Designing an antibody Fv against the toxin RelE

This site on RelE, the toxin of a bacterial addiction module, poses a problem of mixed chemistry. Acidic and basic side chains lie among hydrophobic ones, and any polar group that a binder buries needs a partner to replace the water it loses. All structures here, and all calls on whether binding rises, falls or holds, are computed rather than measured.

RelE sequence: MQRRGELLPRARKDLEALPLSIQDQIIAKIELLRDFPELGPAMVDAFQGYRAILAAKNSYRVVYRILADDLVEVAYIRQCARQTRLRLVRGKE

Starting Fv: VH: EVQLVQSGAEVKKPGESLKISCKGSGYNISLYYIAWVRQMPGKGLEWMGMIRTSTSTTRYSPSFQGQVTISADKSITTAYLQWSSLKASDTAMYYCARDDYLFKRSLDYWGQGTLVTVSS VL: DIVMTQTPLSSPVTLGQPASISCRSSQSKNPEIFKKFLSWLQQRPGQPPRLLIYKASNRESGVPDRFSGSGAGTDFTLKISRVEAEDVGVYYCMQSLKSPPTFGGGTKVEIK

Binder residues are marked HC (heavy chain) or LC (light chain), and unmarked residues are RelE's. Numbering is sequential along each chain. Each mutant is made from and compared with the incumbent, the best design so far.

HC Y32→N in CDR-H1 and HC L102→R in CDR-H3 are together predicted to weaken binding. Both trade a largely hydrophobic side chain for a polar one, but neither the starting Fv nor the mutant can be placed reliably on RelE, so no contact explains the result.

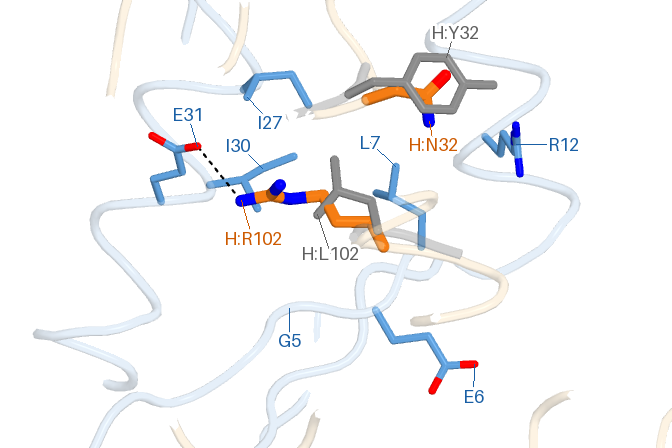
HC L102→R and HC Y32→N near L7, R12 and I30, with old side chains gray, new ones orange and RelE residues blue. Throughout, dashed lines are the polar contacts of just the one model drawn; the text counts only contacts that most of the models share.

The computed outcome of HC R52→F, HC S54→K and LC S99→F is a loss of binding. The substitutions move a positive charge along CDR-H2 and add aromatic rings there and in CDR-L3. The binding mode remains uncertain, and so does the cause.

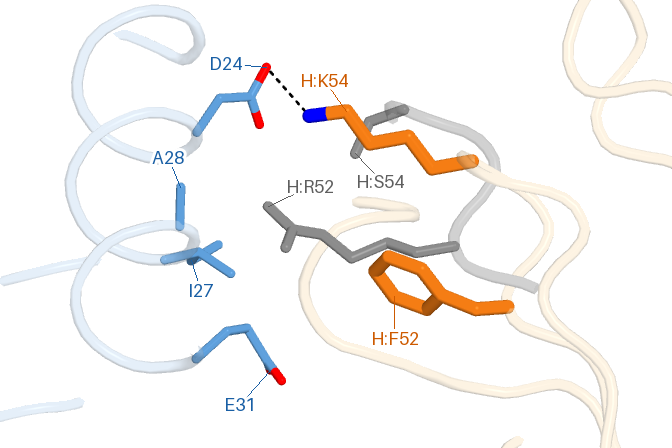
HC R52→F and HC S54→K near D24, I27, A28 and E31.

With HC Y33→M and HC D100→F, the Fv is expected to bind less avidly than the incumbent. CDR-H1 gives up a phenol and CDR-H3 a carboxylate, again without a dependable complex to interpret. The starting Fv stays.

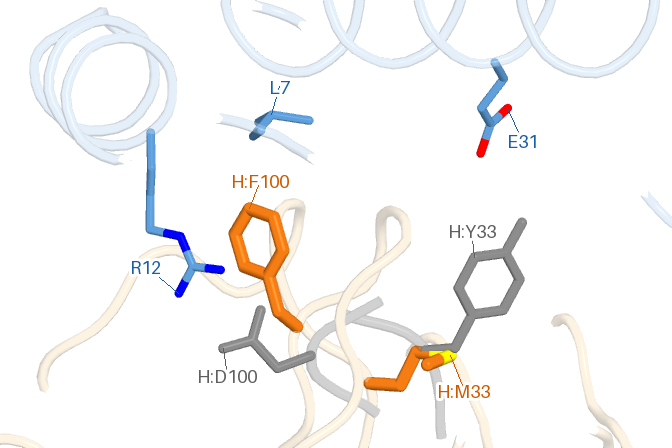
HC D100→F and HC Y33→M near L7, R12 and E31.

There is reason to expect that HC S30→R, HC Y101→F and LC K36→R make binding stronger, and this mutant becomes the incumbent. The Fv now takes a defined position. In CDR-H1, HC R30 forms a salt bridge with D24, hydrogen-bonds to the L20 backbone and lies against L20, Q23 and D24. In CDR-H3, HC F101 rests on helical residues I27, I30 and E31, while LC R36 in CDR-L1 pairs with E6. The arginines plausibly suit these acids, and a ring without a hydroxyl suits the isoleucines, but the credit cannot be divided.

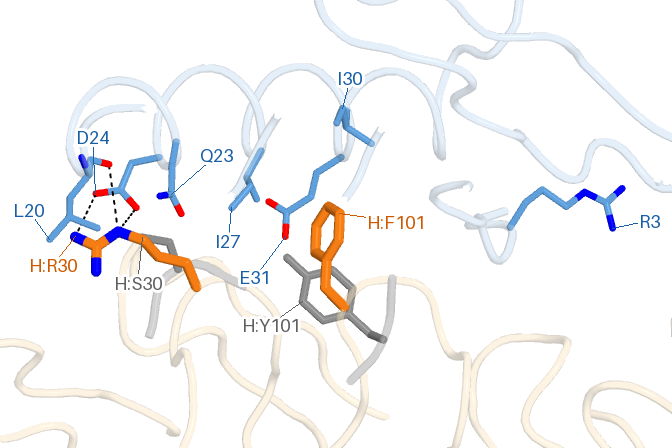
HC S30→R and HC Y101→F near L20, D24, I27 and I30.

From LC F37→Y and LC K98→T, no effect on affinity is expected, and neither is kept. LC Y37 holds the old ring's contact with R4 but leaves L71. LC K98 lies against M1, whereas the shorter threonine only grazes R4. The bridge from LC R36 to E6 also goes, which suggests that it is dispensable.

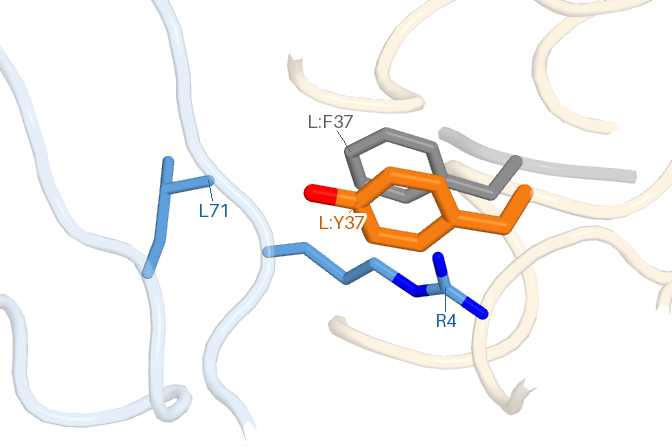
LC F37→Y near R4 and L71.

For HC R30→W with HC R59→L, the computed call is strongly unfavorable. In the incumbent, HC R30 engages D24 and the L20 backbone, and HC R59 in CDR-H2 hydrogen-bonds to Q2. The mutant has no trustworthy placement. Losing either set of polar contacts could be responsible.

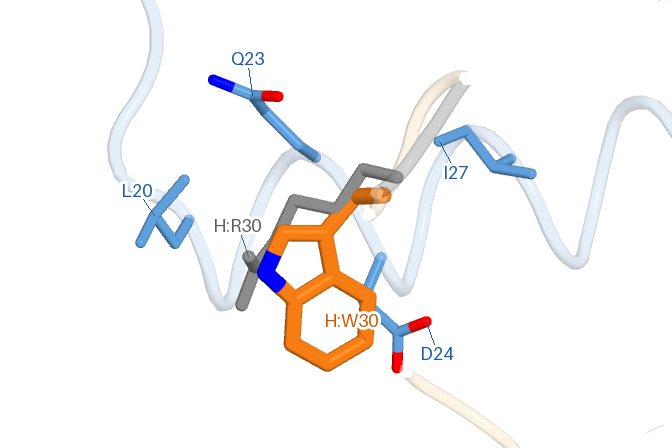
HC R30→W near L20, Q23, D24 and I27.

HC R30→K, HC D100→E and LC S96→R weaken predicted binding. The original residues make a bridge to D24, a bridge to R12 and a backbone hydrogen bond to R4, respectively. Two substitutions preserve charge but alter shape or reach, and the third adds a cation where the Fv meets an arginine. The mutant's position is too uncertain to say which matters.

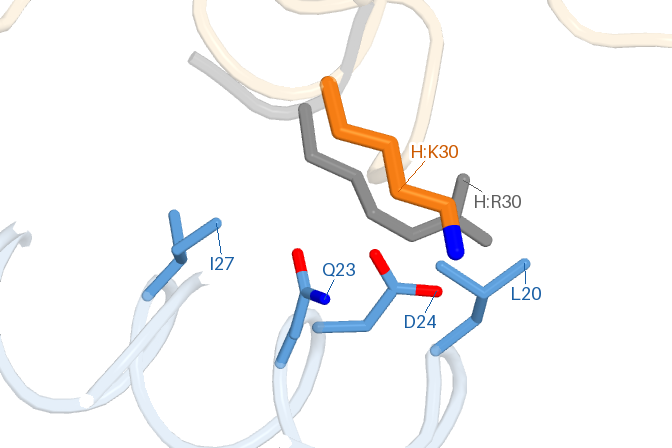
HC R30→K, laid onto the earlier design's pose, near L20, Q23 and D24.

The modelled outcome of HC R30→Y, HC L31→W and HC F103→M is no real change in binding, so the incumbent stays. HC Y30 still covers L20 and D24 but lacks the salt bridge and hydrogen bond. HC W31 extends the leucine's contacts with R12 and E16 to L15, I27 and Q23, hydrogen-bonding to the last. HC M103 keeps R4 and trades R34 for G5 and E6. Elsewhere, HC R52 picks up D24 and LC N30 bonds to D69, so gains may offset losses.

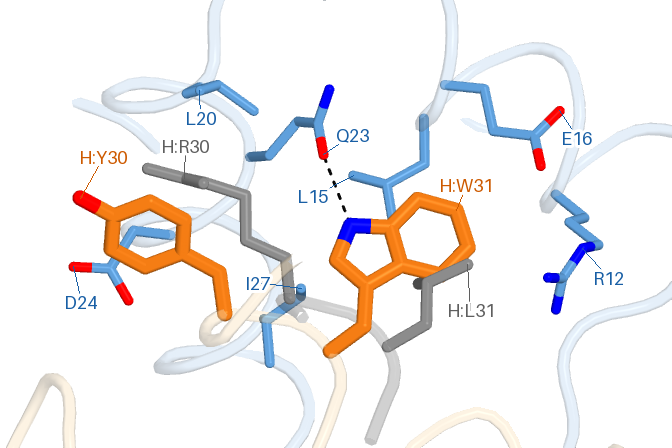
HC L31→W and HC R30→Y near L15, E16, Q23 and D24.

The Fv with HC N28→Q, HC T57→K and HC F103→M is predicted to bind about as avidly as the incumbent, and is set aside. HC Q28 remains peripheral, while HC K57 turns a glancing contact with E31 into a salt bridge. HC M103 exchanges packing against R4 and R34 for packing against R12 and a backbone hydrogen bond to R4. Meanwhile HC R30 loses its bond to L20 and HC L102 leaves G5, perhaps cancelling any benefit.

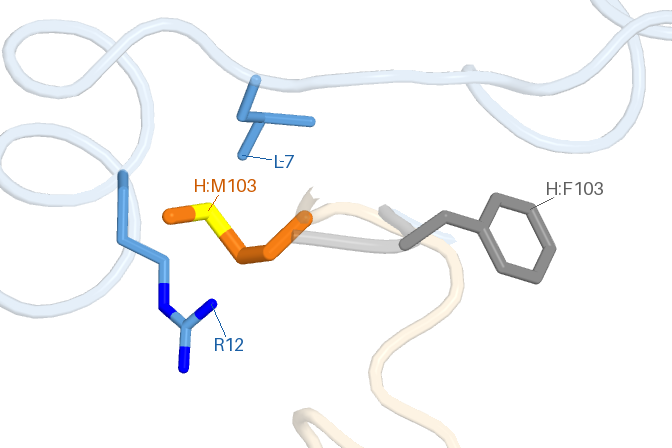
HC F103→M near L7 and R12, with the old binder laid onto the new pose.

HC T55→S and HC K104→N can be expected to make binding stronger, and both are carried forward. HC S55 gives up the threonine's faint contact with D24, and HC N104 brushes E6 where the lysine has no steady partner. LC I33 gains L67, but CDR-H1 loses several contacts, including the bond to the L20 backbone. These shifts do not explain the gain.

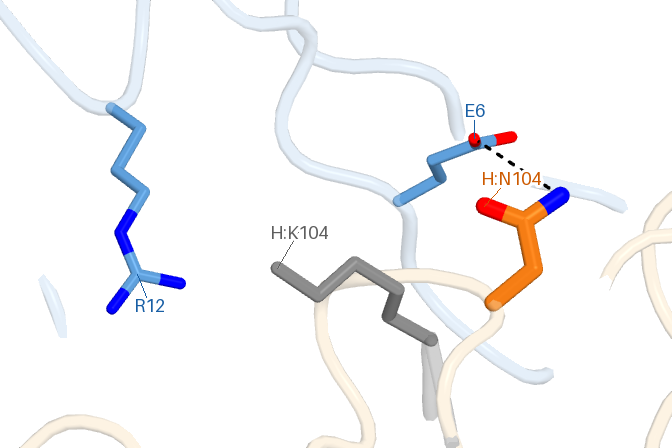
HC K104→N near E6 and R12.

The predicted effect of HC R30→N, HC N104→S and LC F37→P on affinity is detrimental. HC N30 hydrogen-bonds to Q23 instead of bridging to D24, which passes to HC R52. HC S104 swaps a marginal contact with E6 for one with G5. Proline loses the ring's contact with L71, and the light chain also releases L67 and the bond from LC S96 to R4. Either chain could account for the loss.

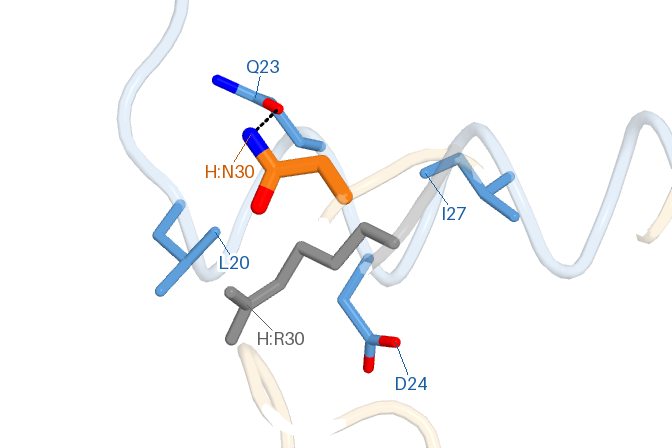
HC R30→N near L20, Q23, D24 and I27.

On HC R30→E, HC D99→E and LC K29→Y, the computed verdict is unfavorable. Each removes a salt bridge. HC E30 faces D24 with a like charge, HC E99 no longer holds R4, and LC Y29 only skims the lysine's partner, D69. Repulsion is a likely contributor, and the lost bridge to R4 suggests that side-chain length matters there as well as charge.

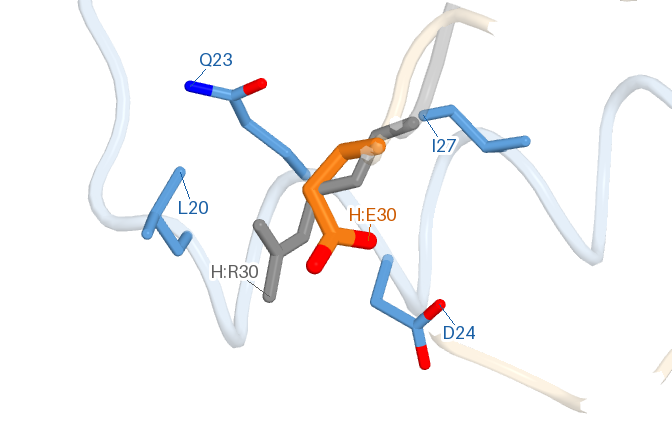
HC R30→E near L20, Q23, D24 and I27.

HC L31→D and HC T57→A are predicted to weaken binding. HC L31 sits against E16 and I27, and aspartate replaces that packing with a negative charge close to E16. HC Y32 also loses a hydrogen bond to R12. Since HC position 57 hardly meets E31 with either side chain, the aspartate is the likelier cause.

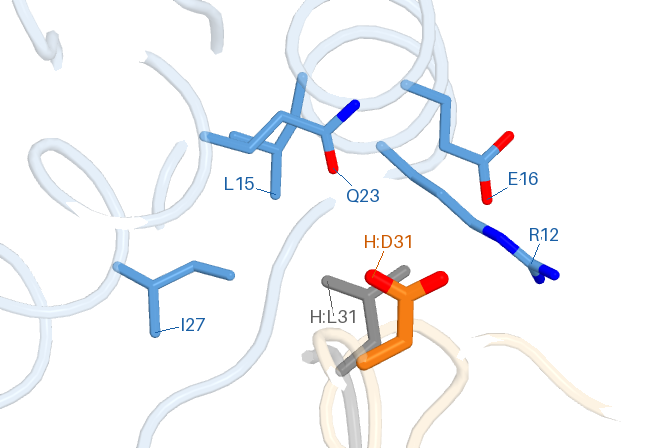
HC L31→D near R12, L15, E16 and I27.

The expected outcome of HC N28→L and HC R59→K is a loss of binding. HC N28 has only slight contact with E16 and Q23, while HC R59 hydrogen-bonds to Q2 despite lying near the positive R34. Lysine may be a poor substitute for the broad guanidinium group, but the mutant gives no reliable complex in which to check.

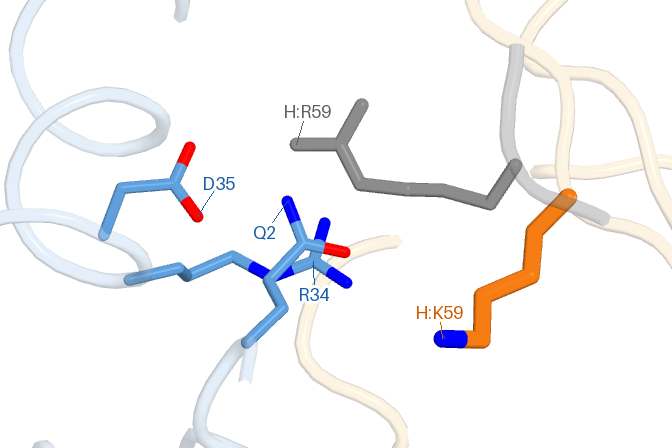
HC R59→K near Q2, R34 and D35.

With HC R52→V, HC F101→L and LC K55→H, the Fv is predicted to bind less avidly than the incumbent. HC V52 still touches E31 but cannot form the arginine's salt bridge. HC F101 lies against E31 and R34, whereas leucine scarcely reaches G5. In CDR-L2, LC H55 loses only a faint contact with E6, so the heavy-chain substitutions probably matter more.

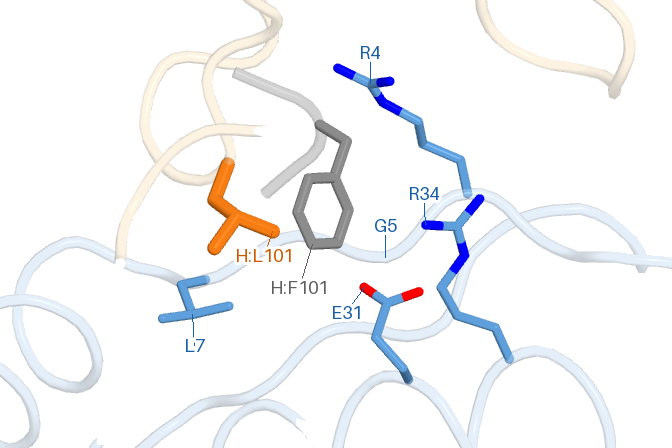
HC F101→L near G5, L7, E31 and R34.

There is reason to expect that HC L102→Q and HC F103→G make binding much stronger, and this mutant becomes the incumbent. HC Q102 keeps the leucine's packing against G5, L7 and I30 and its backbone pairing with L7. It adds contact with E6, hydrogen bonds to R34 and the V72 backbone, and a bond from its own backbone to R12. HC G103 replaces a ring that only grazes G5, L7 and R12, and pairs backbone to backbone with G5.

Glutamine appears to satisfy polar groups that leucine cannot, and glycine may let the loop settle closer, though neither is tested alone. HC R52 and HC S54 also gain D24, and the improvement comes despite losing the bond from HC Y32 to R12.

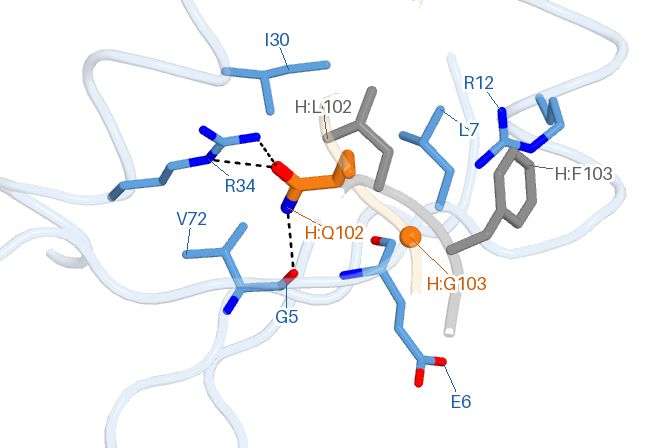
HC L102→Q and HC F103→G near G5, L7, R12, R34 and V72.

The expected effect of HC T57→K and LC N30→Y on affinity is severely detrimental. HC T57 now hydrogen-bonds to E31 and rests against it, while lysine makes little contact. LC Y30 touches A68 and D69 as the asparagine does. Elsewhere, HC R52 and HC S54 release D24, and LC F37 leaves E6. The same lysine bridges to E31 in an earlier, neutral mutant, so any harm from it seems to depend on its surroundings, and the tyrosine may also contribute.

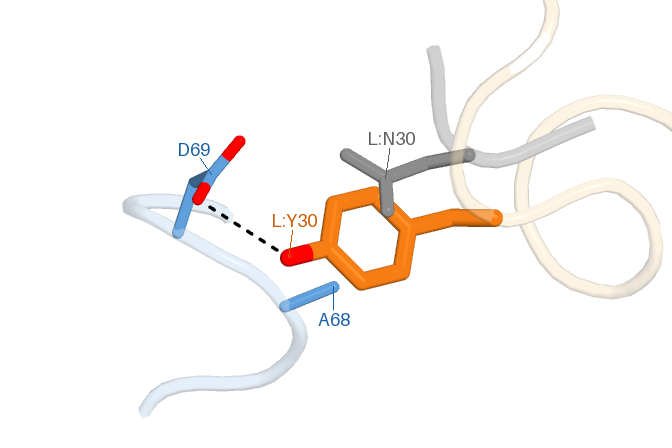
LC N30→Y near A68 and D69.

For HC N28→L, HC R30→N and HC R52→K, the computed call is strongly unfavorable. HC L28 trades a hydrogen bond to Q23 for contact with E16. HC N30 keeps the bond to the L20 backbone but offers D24 only a neutral hydrogen bond. HC K52 retains E31 while losing D24 and I27. D24 thus loses both salt bridges, along with its bond to HC S54, which plausibly explains the size of the drop.

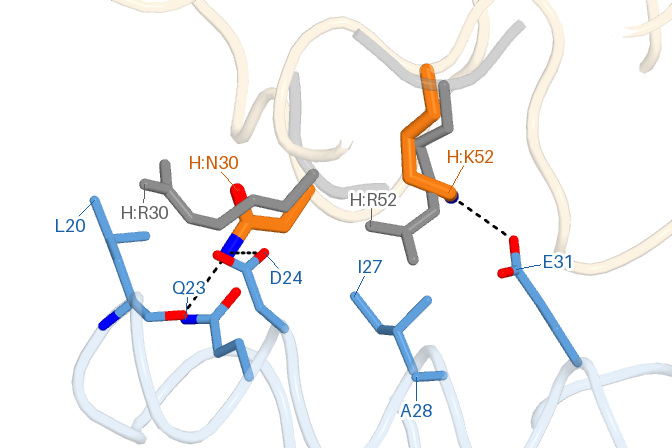
HC R30→N and HC R52→K near L20, D24, I27 and E31.

The best design overall carries HC S30→R, HC T55→S, HC Y101→F, HC L102→Q, HC F103→G, HC K104→N and LC K36→R. Its predicted binding is far better than that of the starting Fv, and its interface is modelled with confidence.

Final Fv: VH: EVQLVQSGAEVKKPGESLKISCKGSGYNIRLYYIAWVRQMPGKGLEWMGMIRTSSSTTRYSPSFQGQVTISADKSITTAYLQWSSLKASDTAMYYCARDDFQGNRSLDYWGQGTLVTVSS VL: DIVMTQTPLSSPVTLGQPASISCRSSQSKNPEIFKRFLSWLQQRPGQPPRLLIYKASNRESGVPDRFSGSGAGTDFTLKISRVEAEDVGVYYCMQSLKSPPTFGGGTKVEIK

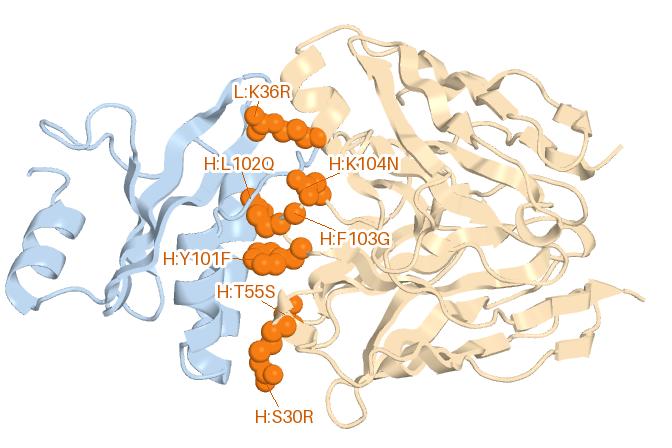
The whole final complex, with RelE pale blue, the Fv pale orange and side chains that differ from the start as orange spheres.

The predictions favor a CDR-H3 that pairs with the backbone of RelE's N-terminal loop while reaching the neighboring helices. That means an aromatic HC F101 against L7, L15, I27 and I30, an amide at HC Q102 that both packs and hydrogen-bonds, and a small, flexible HC G103. Around them, the short acids HC D99 and HC D100 meet R4 and R12, and HC N104 bonds to E6.

Along the acidic helix, they favor arginines supported by small hydrogen-bond donors. HC R30, HC R52 and HC S54 converge on D24. HC R52, HC Y33 and HC T57 hold E31, and HC R59 bridges to D35 and bonds to Q2. HC position 31 suits a hydrophobic side chain, and the only mutant to replace HC R30 without a predicted loss has tryptophan there. The light chain supplies a ring at LC F37, backbone bonds from LC S96 and LC L97 to R4, and a bridge from LC K98 to D69.

The predictions argue against acids at HC positions 30 and 31, proline at LC position 37, and stripping D24 of its partners. They also caution against treating lysine as equivalent to arginine, or glutamate to aspartate, at the interface. Because every mutant combines substitutions, these preferences for single positions remain inferences.